A binder for this site on the ferroxidase of Mixia osmundae must cover the face of a β-sheet, where valines, prolines and a tryptophan lie among hydroxyl, amide and charged groups. The chemical problem is to bury the nonpolar surface while compensating the polar groups that lose contact with water.

The target sequence is: MRRTAAHSLRIIARQGIAHKRSLVLPRPPLSCRCFHASASFARPSRPSYTISTLDLQTYQRASDLAMESLSDFLEELVEQQPPESECEVEYSSGVLTLSLGSKGTYVINKQPPNAQIWLSSPTSGPKRYDYDAQHGEWFYARDHSLMRELLSTELSAALNEDIVVTLGKDAT

The starting minibinder, of 64 residues, is: SRRRRLERRIRKVREHFAEMFERYSQRRGNGDDDEDIELFREQFQYPLRELREALERERRRRRR

Folding the sequences together gives this model.
């Protein structure tokens, strides 16, 4: 066992919320006792994400793919905006800035020491995304939302159009 | 120019975090909000340092 010159990537384990069912589920109105509300309620396509342990090379590859894919997507999105909106995006040095004029600026960066991508939204504040290598997703451990979902929701609202962000999902 | 774009990005990053800091410092007394303030403080400095280092490298390239 000896030293390894490499770093260990550390996962900071915070006290998770104690998620216990103790009481009654939400009461639906009596107007409808759906025969299969549970069928529409159960969505088997949404996995339970877990934080992967990554060596540095794997982290750099996964994070670069996500950031470069996002940069390419946002460059096209910005080109479609009217010039008076003052939208612009730049990605270099592991930092992506997306300016939406008066609606504010997103700052999204690789955070190699934590094996994360950090996102600071002008509307929803700071997020730290962990990577699940099995599902290929960057997710927020606090609520399991995906980085691409937050961006899709917030950009759609900010630009008043249906925007679906996809990350690192190409054939070549 | 590349140098001017980096300077503009640094300014926008500073403006963003100044606005977020002001918003988050007005929300006190909630334990979950305290964790978000700590996250915000950490998220401010790393990208700014990366962009400043890029700007310094660009300045050295121009000076030869």
């Amino acid at each position: 066992m000896r030293r390894t010159a490499a770093h260990s990537l550390r996962i900071i384990a915070r006290q998770g919320i104690a998620h216990k069912r103790s009481l009654v589920l939400p009461r639906p109105p009596l107007s409808c006792r759906c025969f299969h509300a549970s069928a529409s309620f159960a969505r088997p396509s949404r996995p339970s994400y877990t934080i992967s342990t990554l060596d540095l090379q794997t982290y750099q590859r996964a994070s670069d793919l996500a950031m470069e894919s996002l940069s390419d997507f946002l460059e096209e999105l910005v080109e479609q905006q009217p010039p008076e909106s003052e939208c612009e995006v730049e990605y270099s040095s592991g930092v992506l800035t997306l300016s939406l004029g008066s609606k504010g600026t997103y700052v999204i960066n690789k955070q190699p020491p934590n094996a994360q991508i950090w996102l600071s939204s002008p509307t929803s504040g700071p997020k730290r995304y962990d990577y699940d290598a099995q599902h290929g997703e960057w997710f927020y451990a606090r609520d399991h939302s995906l980085m691409r979902e937050l961006l899709s929701t917030e950009l759609s609202a900010a630009l008043n159009e249906d925007i679906v962000v996809t990350l690192g999902k190409d054939a070549t | 120019s590349r140098r001017r774009r980096l300077e503009r990005r640094i300014r926008k990053v500073r403006e963003h975090f100044a606005e977020m800091f002001e918003r988050y410092s007005q929300r006190r007394g909630n334990g979950d909000d305290d964790e978000d303030i700590e996250l915000f403080r950490e998220q401010f400095q790393y990208p700014l340092r990366e962009l400043r280092e890029a700007l310094e490298r660009e300045r050295r390239r121009r000076r030869r």

All structures and binding effects described here are inferred by computation rather than measured. In the starting model, binder helix 1 runs from the target's Glu88 and Glu90 across Val107 to Pro122, while helix 2 meets the target's Arg128, Trp118, Asn109 and Val95. Each design makes one substitution in the reference, the best binder so far, which is initially the starting sequence.

The expectation for p.Arg23Gln is that it leaves binding about unchanged. Arg23, in binder helix 1, donates a hydrogen bond to the backbone of target Pro122, whereas glutamine finds no lasting partner. That bond therefore appears dispensable, and without a gain the reference stands.

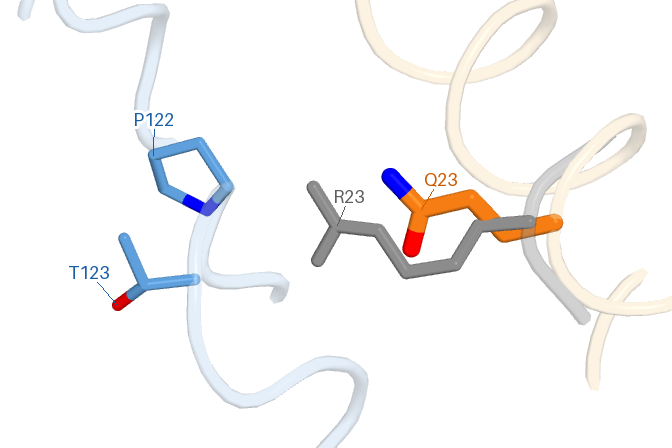
The p.Arg23Gln substitution beside target Pro122 and Thr123, with the old side chain in gray, the new one in orange and target residues in blue. Throughout, dashed lines are the polar contacts of just the one model drawn; a bond that most other predictions lack is treated as absent in the text.

The binder next receives p.Asp36Gly, and the predicted outcome is essentially no change in binding. Neither aspartate nor glycine at this helix 2 position engages the target consistently in these models, which may explain why the side chain can be removed.

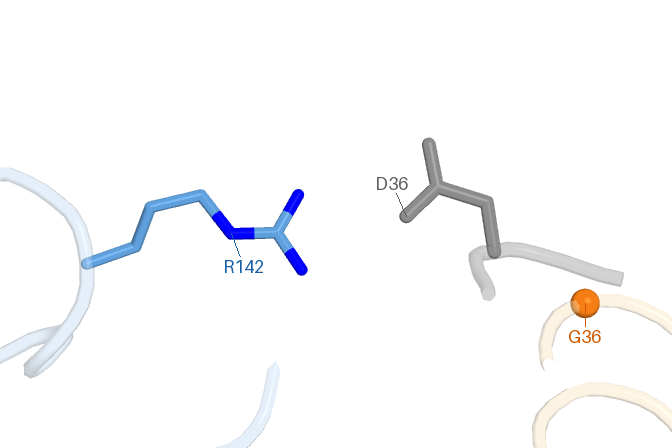
The p.Asp36Gly substitution with target Arg142.

In the p.Gln43Phe design, the modelled association is about as strong as in the reference. Gln43 of binder helix 2 lies against target Trp118 and Pro126 and hydrogen-bonds to the Leu119 backbone. Phenylalanine forfeits that bond but extends the packing to target Leu119, Lys127 and Arg128, apparently an even exchange.

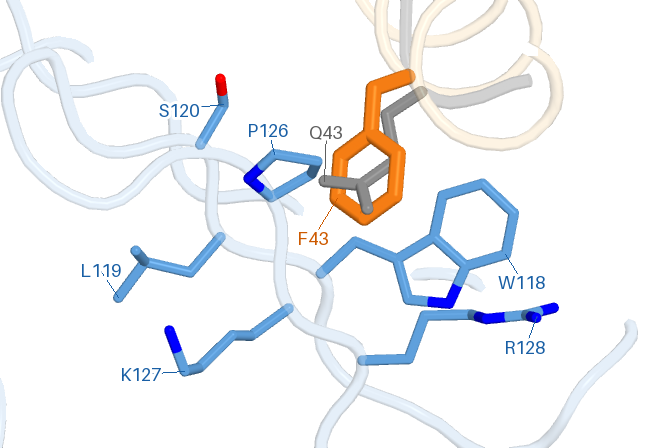
The p.Gln43Phe substitution among target Trp118, Leu119, Pro126, Lys127 and Arg128.

With p.Lys12Thr, predicted recognition of the target roughly equals that of the reference. Lys12 of binder helix 1 rests on target Ser99, while the shorter threonine only grazes Ser99 and Thr105. The reach and charge of lysine seem to contribute little here.

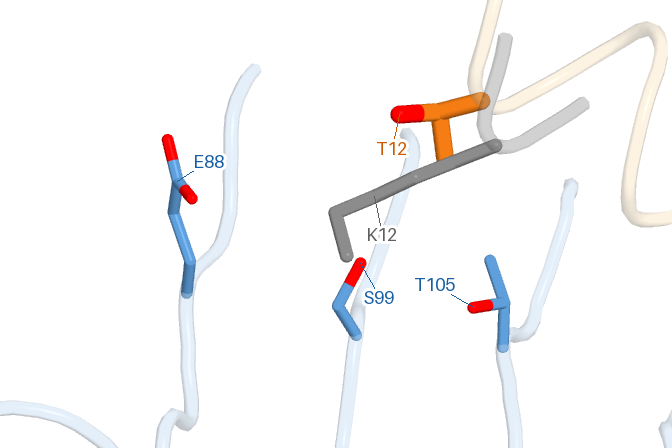
The p.Lys12Thr substitution near target Glu88, Ser99 and Thr105.

The computed grip of the p.Gln43Lys design is neither appreciably tighter nor looser than before. Lysine keeps glutamine's contact with target Trp118 but gives up those with Pro126 and the Leu119 backbone. Elsewhere, binder Asp36 gains a salt bridge to target Arg128 and a hydrogen bond to Tyr140, which may offset the losses.

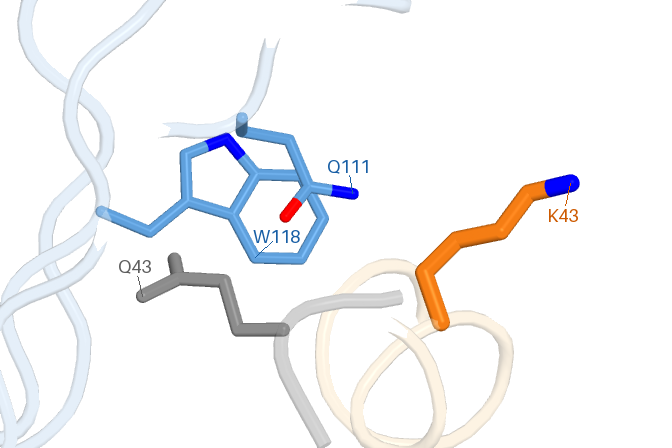
The p.Gln43Lys substitution near target Gln111 and Trp118, with the old binder superposed on the new pose.

The prediction for p.Val13Phe is that it greatly weakens binding. Val13 of binder helix 1 sits against target Val107, and phenylalanine reaches Val95 as well. However, binder His16 loses its hydrogen bond to the target Thr105 backbone and its contact with Pro122. The ring is probably too bulky, disturbing its neighbours even as it adds nonpolar contact.

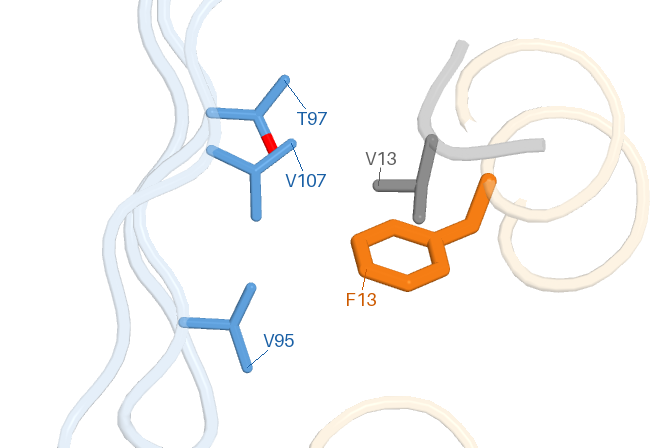
The p.Val13Phe substitution facing target Val95, Thr97 and Val107.

Introducing p.His16Trp brings a decline in predicted binding. His16 of binder helix 1 packs against target Val107, Ser120 and Pro122, and hydrogen-bonds to Ser120 and the Thr105 backbone. Tryptophan engages only Thr105. The compact imidazole, able both to donate and to accept hydrogen bonds, seems to bridge these strands in a way that the larger indole cannot.

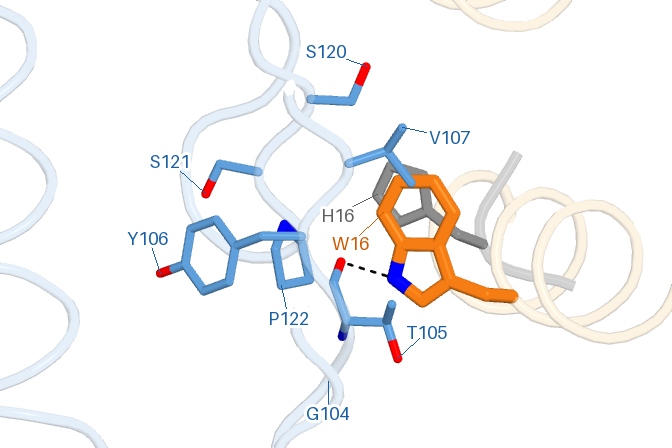
The p.His16Trp substitution among target Thr105, Val107, Ser120 and Pro122.

In the p.Arg23Asn design, the association is computed to be weaker than in the reference. The bond to the target Pro122 backbone disappears, but glutamine loses it without penalty. Asparagine is less suited to a helix and may unsettle helix 1, consistent with binder His16 losing its contacts with target Thr105 and Val107.

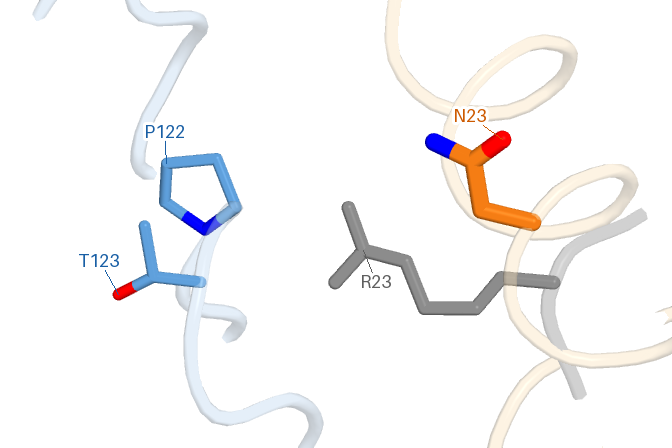
The p.Arg23Asn substitution beside target Pro122 and Thr123.

With p.Phe17Leu, modelled recognition is poorer than in the reference. Phe17 of binder helix 1 covers target Val107 and Ser120, whereas leucine merely brushes Ser120. Binder Phe44 comes into contact with that serine, but apparently does not replace the broad aromatic surface over the sheet.

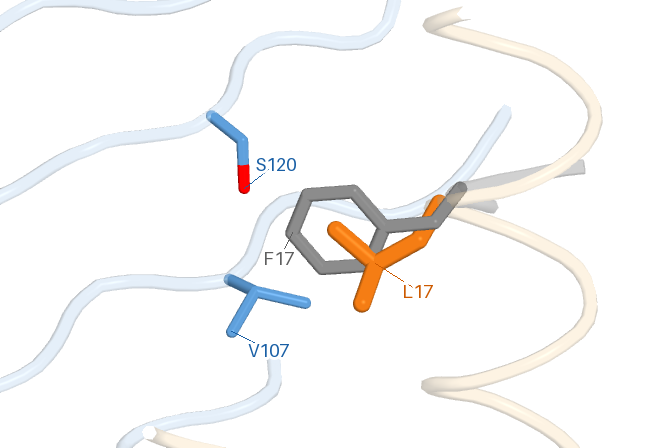
The p.Phe17Leu substitution facing target Val107 and Ser120.

The predicted grip of the p.Arg23Pro design is looser than before. Proline lacks arginine's bond to target Pro122, and binder Met20 also parts from that residue. Since proline has no amide hydrogen to sustain a helix, the glutamine, asparagine and proline results together suggest that helical stability matters more here than direct contact.

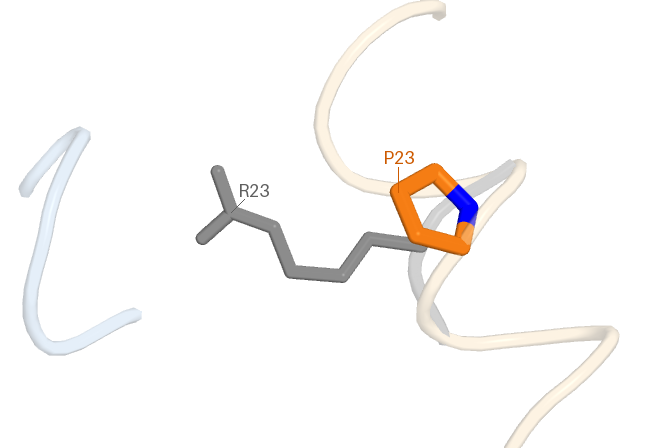
The p.Arg23Pro substitution, with the old binder superposed on the new pose and no target residue near enough to draw.

The expectation for p.Arg9Ile is that it strengthens binding. Arg9 of binder helix 1 forms a salt bridge with target Glu90 and hydrogen-bonds to Ser92, Thr97 and the Glu90 and Val95 backbones. Isoleucine simply packs against Glu90. The arginine network may not repay the cost of dehydrating and immobilising a charged side chain. Distant changes could also contribute, as binder Asp36 pairs with target Arg128 and the binder Asp32 backbone bonds to target Arg142. This design becomes the reference.

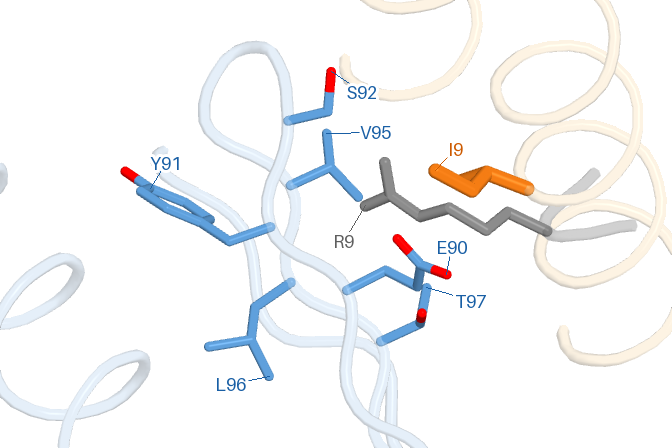
The p.Arg9Ile substitution among target Glu90, Tyr91, Ser92, Val95 and Thr97.

The binder then receives p.Ile9Pro, and the computed outcome is a decline in binding. Both residues contact target Glu90, but with proline, binder Arg5 no longer packs there and the bond from binder Asp32 to target Arg142 is lost. Nonpolar character alone seems insufficient, plausibly because proline distorts helix 1. Ile9 is retained.

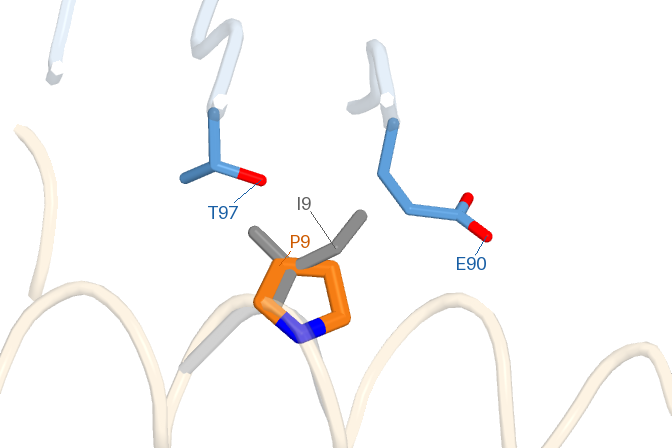
The p.Ile9Pro substitution near target Glu90 and Thr97, with the old binder superposed on the new pose.

In the p.Leu51Gln design, the predicted association is far weaker than in the reference. Leu51 of binder helix 2 rests against target Ser92 and Val95. Glutamine still meets Val95 and adds a hydrogen bond to the Ser92 backbone, but placing a polar amide against valine probably costs much more than that bond returns.

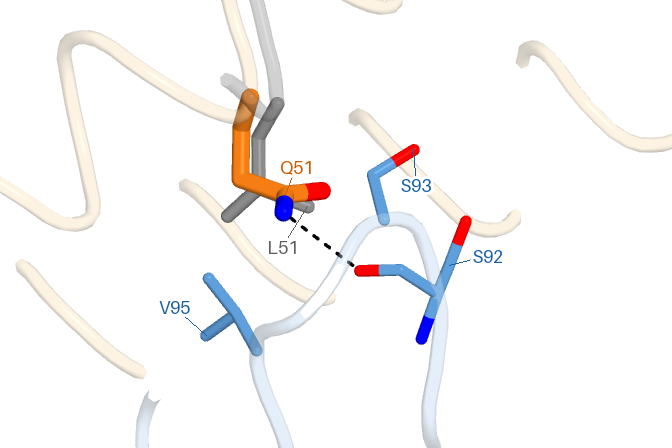
The p.Leu51Gln substitution beside target Ser92, Ser93 and Val95.

With p.Lys12Leu, computed recognition is on a par with the reference. In the current reference, binder Lys12 forms a salt bridge with target Glu88 and a hydrogen bond with Ser99; leucine instead lies against target Thr97 and Thr105. As with threonine, a different chemistry is tolerated without evident benefit, and lysine stays.

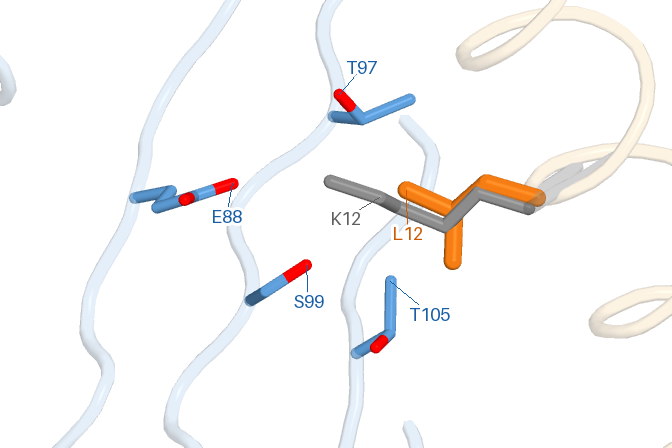
The p.Lys12Leu substitution near target Glu88, Thr97, Ser99 and Thr105.

The modelled grip of the p.Pro47Lys design is looser than before. Pro47 of binder helix 2 contacts target Asn109, and lysine preserves this while bonding to the Lys110 backbone. Meanwhile, binder Met20 and Tyr24 leave target Pro126. A long, charged side chain may be costly to accommodate here, although the contacts give no clear explanation.

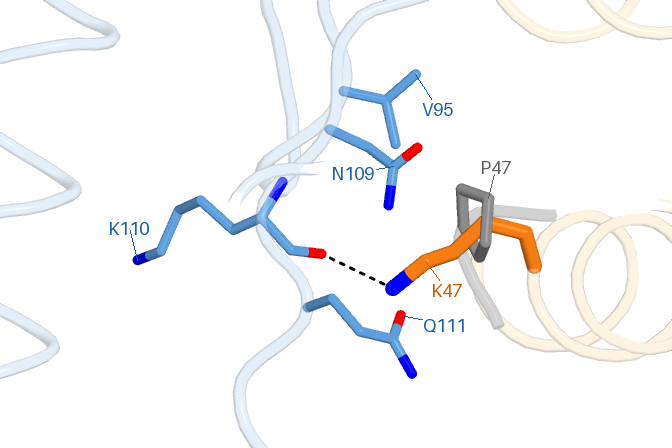
The p.Pro47Lys substitution among target Val95, Asn109, Lys110 and Gln111.

Introducing p.Glu50Lys lowers predicted binding. Both side chains at this helix 2 position only skim target Ser93, so local contacts do not explain the decline. One possibility is that the charge reversal adds repulsion within an already arginine-rich binder.

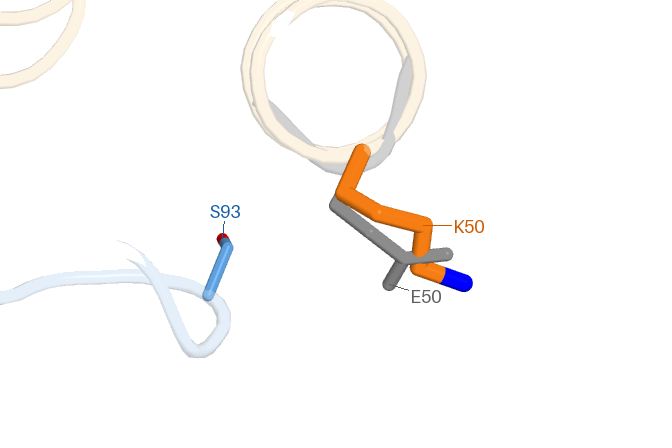
The p.Glu50Lys substitution beside target Ser93.

In the p.Leu51Met design, the association is expected to be weaker than in the reference. Methionine meets the same target residues as leucine, Ser92 and Val95. Taken with the larger penalty for glutamine, this suggests that the position needs hydrophobicity and benefits further from leucine's branched, less flexible shape.

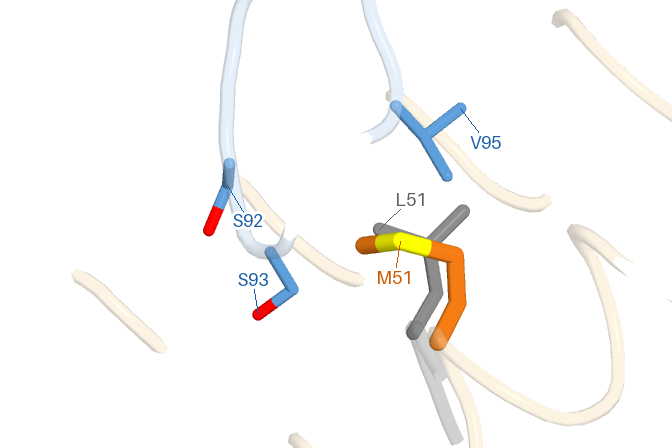
The p.Leu51Met substitution beside target Ser92, Ser93 and Val95.

With p.Pro47Asn, predicted recognition is improved over the reference. Asparagine keeps proline's packing against target Asn109, adds a hydrogen bond to it and also contacts Val95. Removing proline may help helix 2, but lysine removes it too, and both substitutions bring binder Ile9 onto target Tyr91 and Ser92. The likelier distinction is a short, neutral amide that pairs with the target's own. The substitution is carried forward.

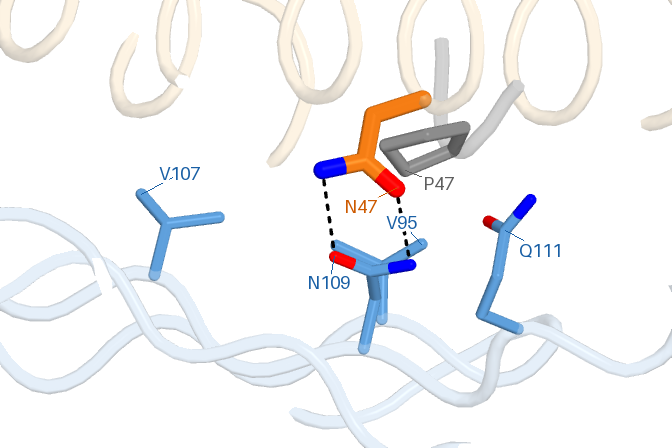
The p.Pro47Asn substitution among target Val95, Val107, Asn109 and Gln111.

The best design overall is p.Arg9Ile/p.Pro47Asn, which has a confidently modelled interface and is predicted to bind far better than the starting binder.

Its sequence is: SRRRRLERIIRKVREHFAEMFERYSQRRGNGDDDEDIELFREQFQYNLRELREALERERRRRRR

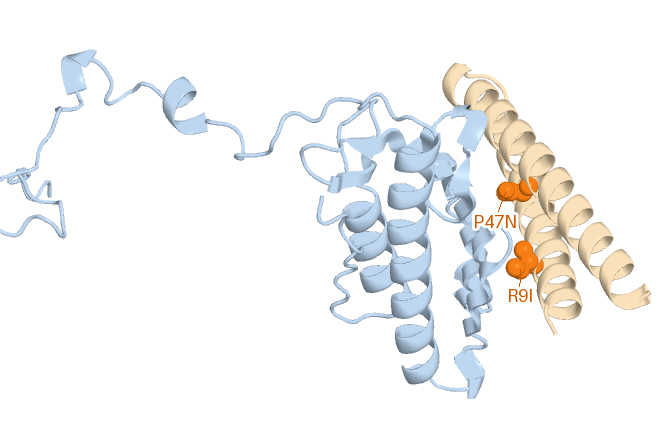
The final complex, with the target in pale blue, the binder in pale orange and the side chains of p.Arg9Ile/p.Pro47Asn as orange spheres.

For this target, the predictions favor closely fitted side chains over its Val95 and Val107, with compact polar groups where the sheet offers a partner. On binder helix 1, this means isoleucine at position 9, a small nonpolar residue such as valine at 13, histidine at 16 to link target Thr105 and Ser120, and an aromatic ring at 17. On helix 2, it means asparagine at 47 opposite target Asn109 and leucine at 51 against target Val95, with glutamate preferred to lysine at 50. The final model also places binder Arg5 and Arg8 at the target's acidic edge, binder Phe40 on target Pro126, binder Glu42 against target Trp118 and Arg128, and binder Tyr46 on target Gln111 and Pro113, although no substitution tests their contributions.

Binder positions 12, 36 and 43 accept the replacements tried, and position 23 appears chiefly to need a good helix former. The predictions disfavor extra bulk at 13 or 16, loss of the ring at 17, proline at 9 or 23, asparagine at 23, lysine at 47, and a polar or more flexible side chain at 51. An added hydrogen bond is expected to help only when the residue carrying it also suits the size and polarity of its surroundings.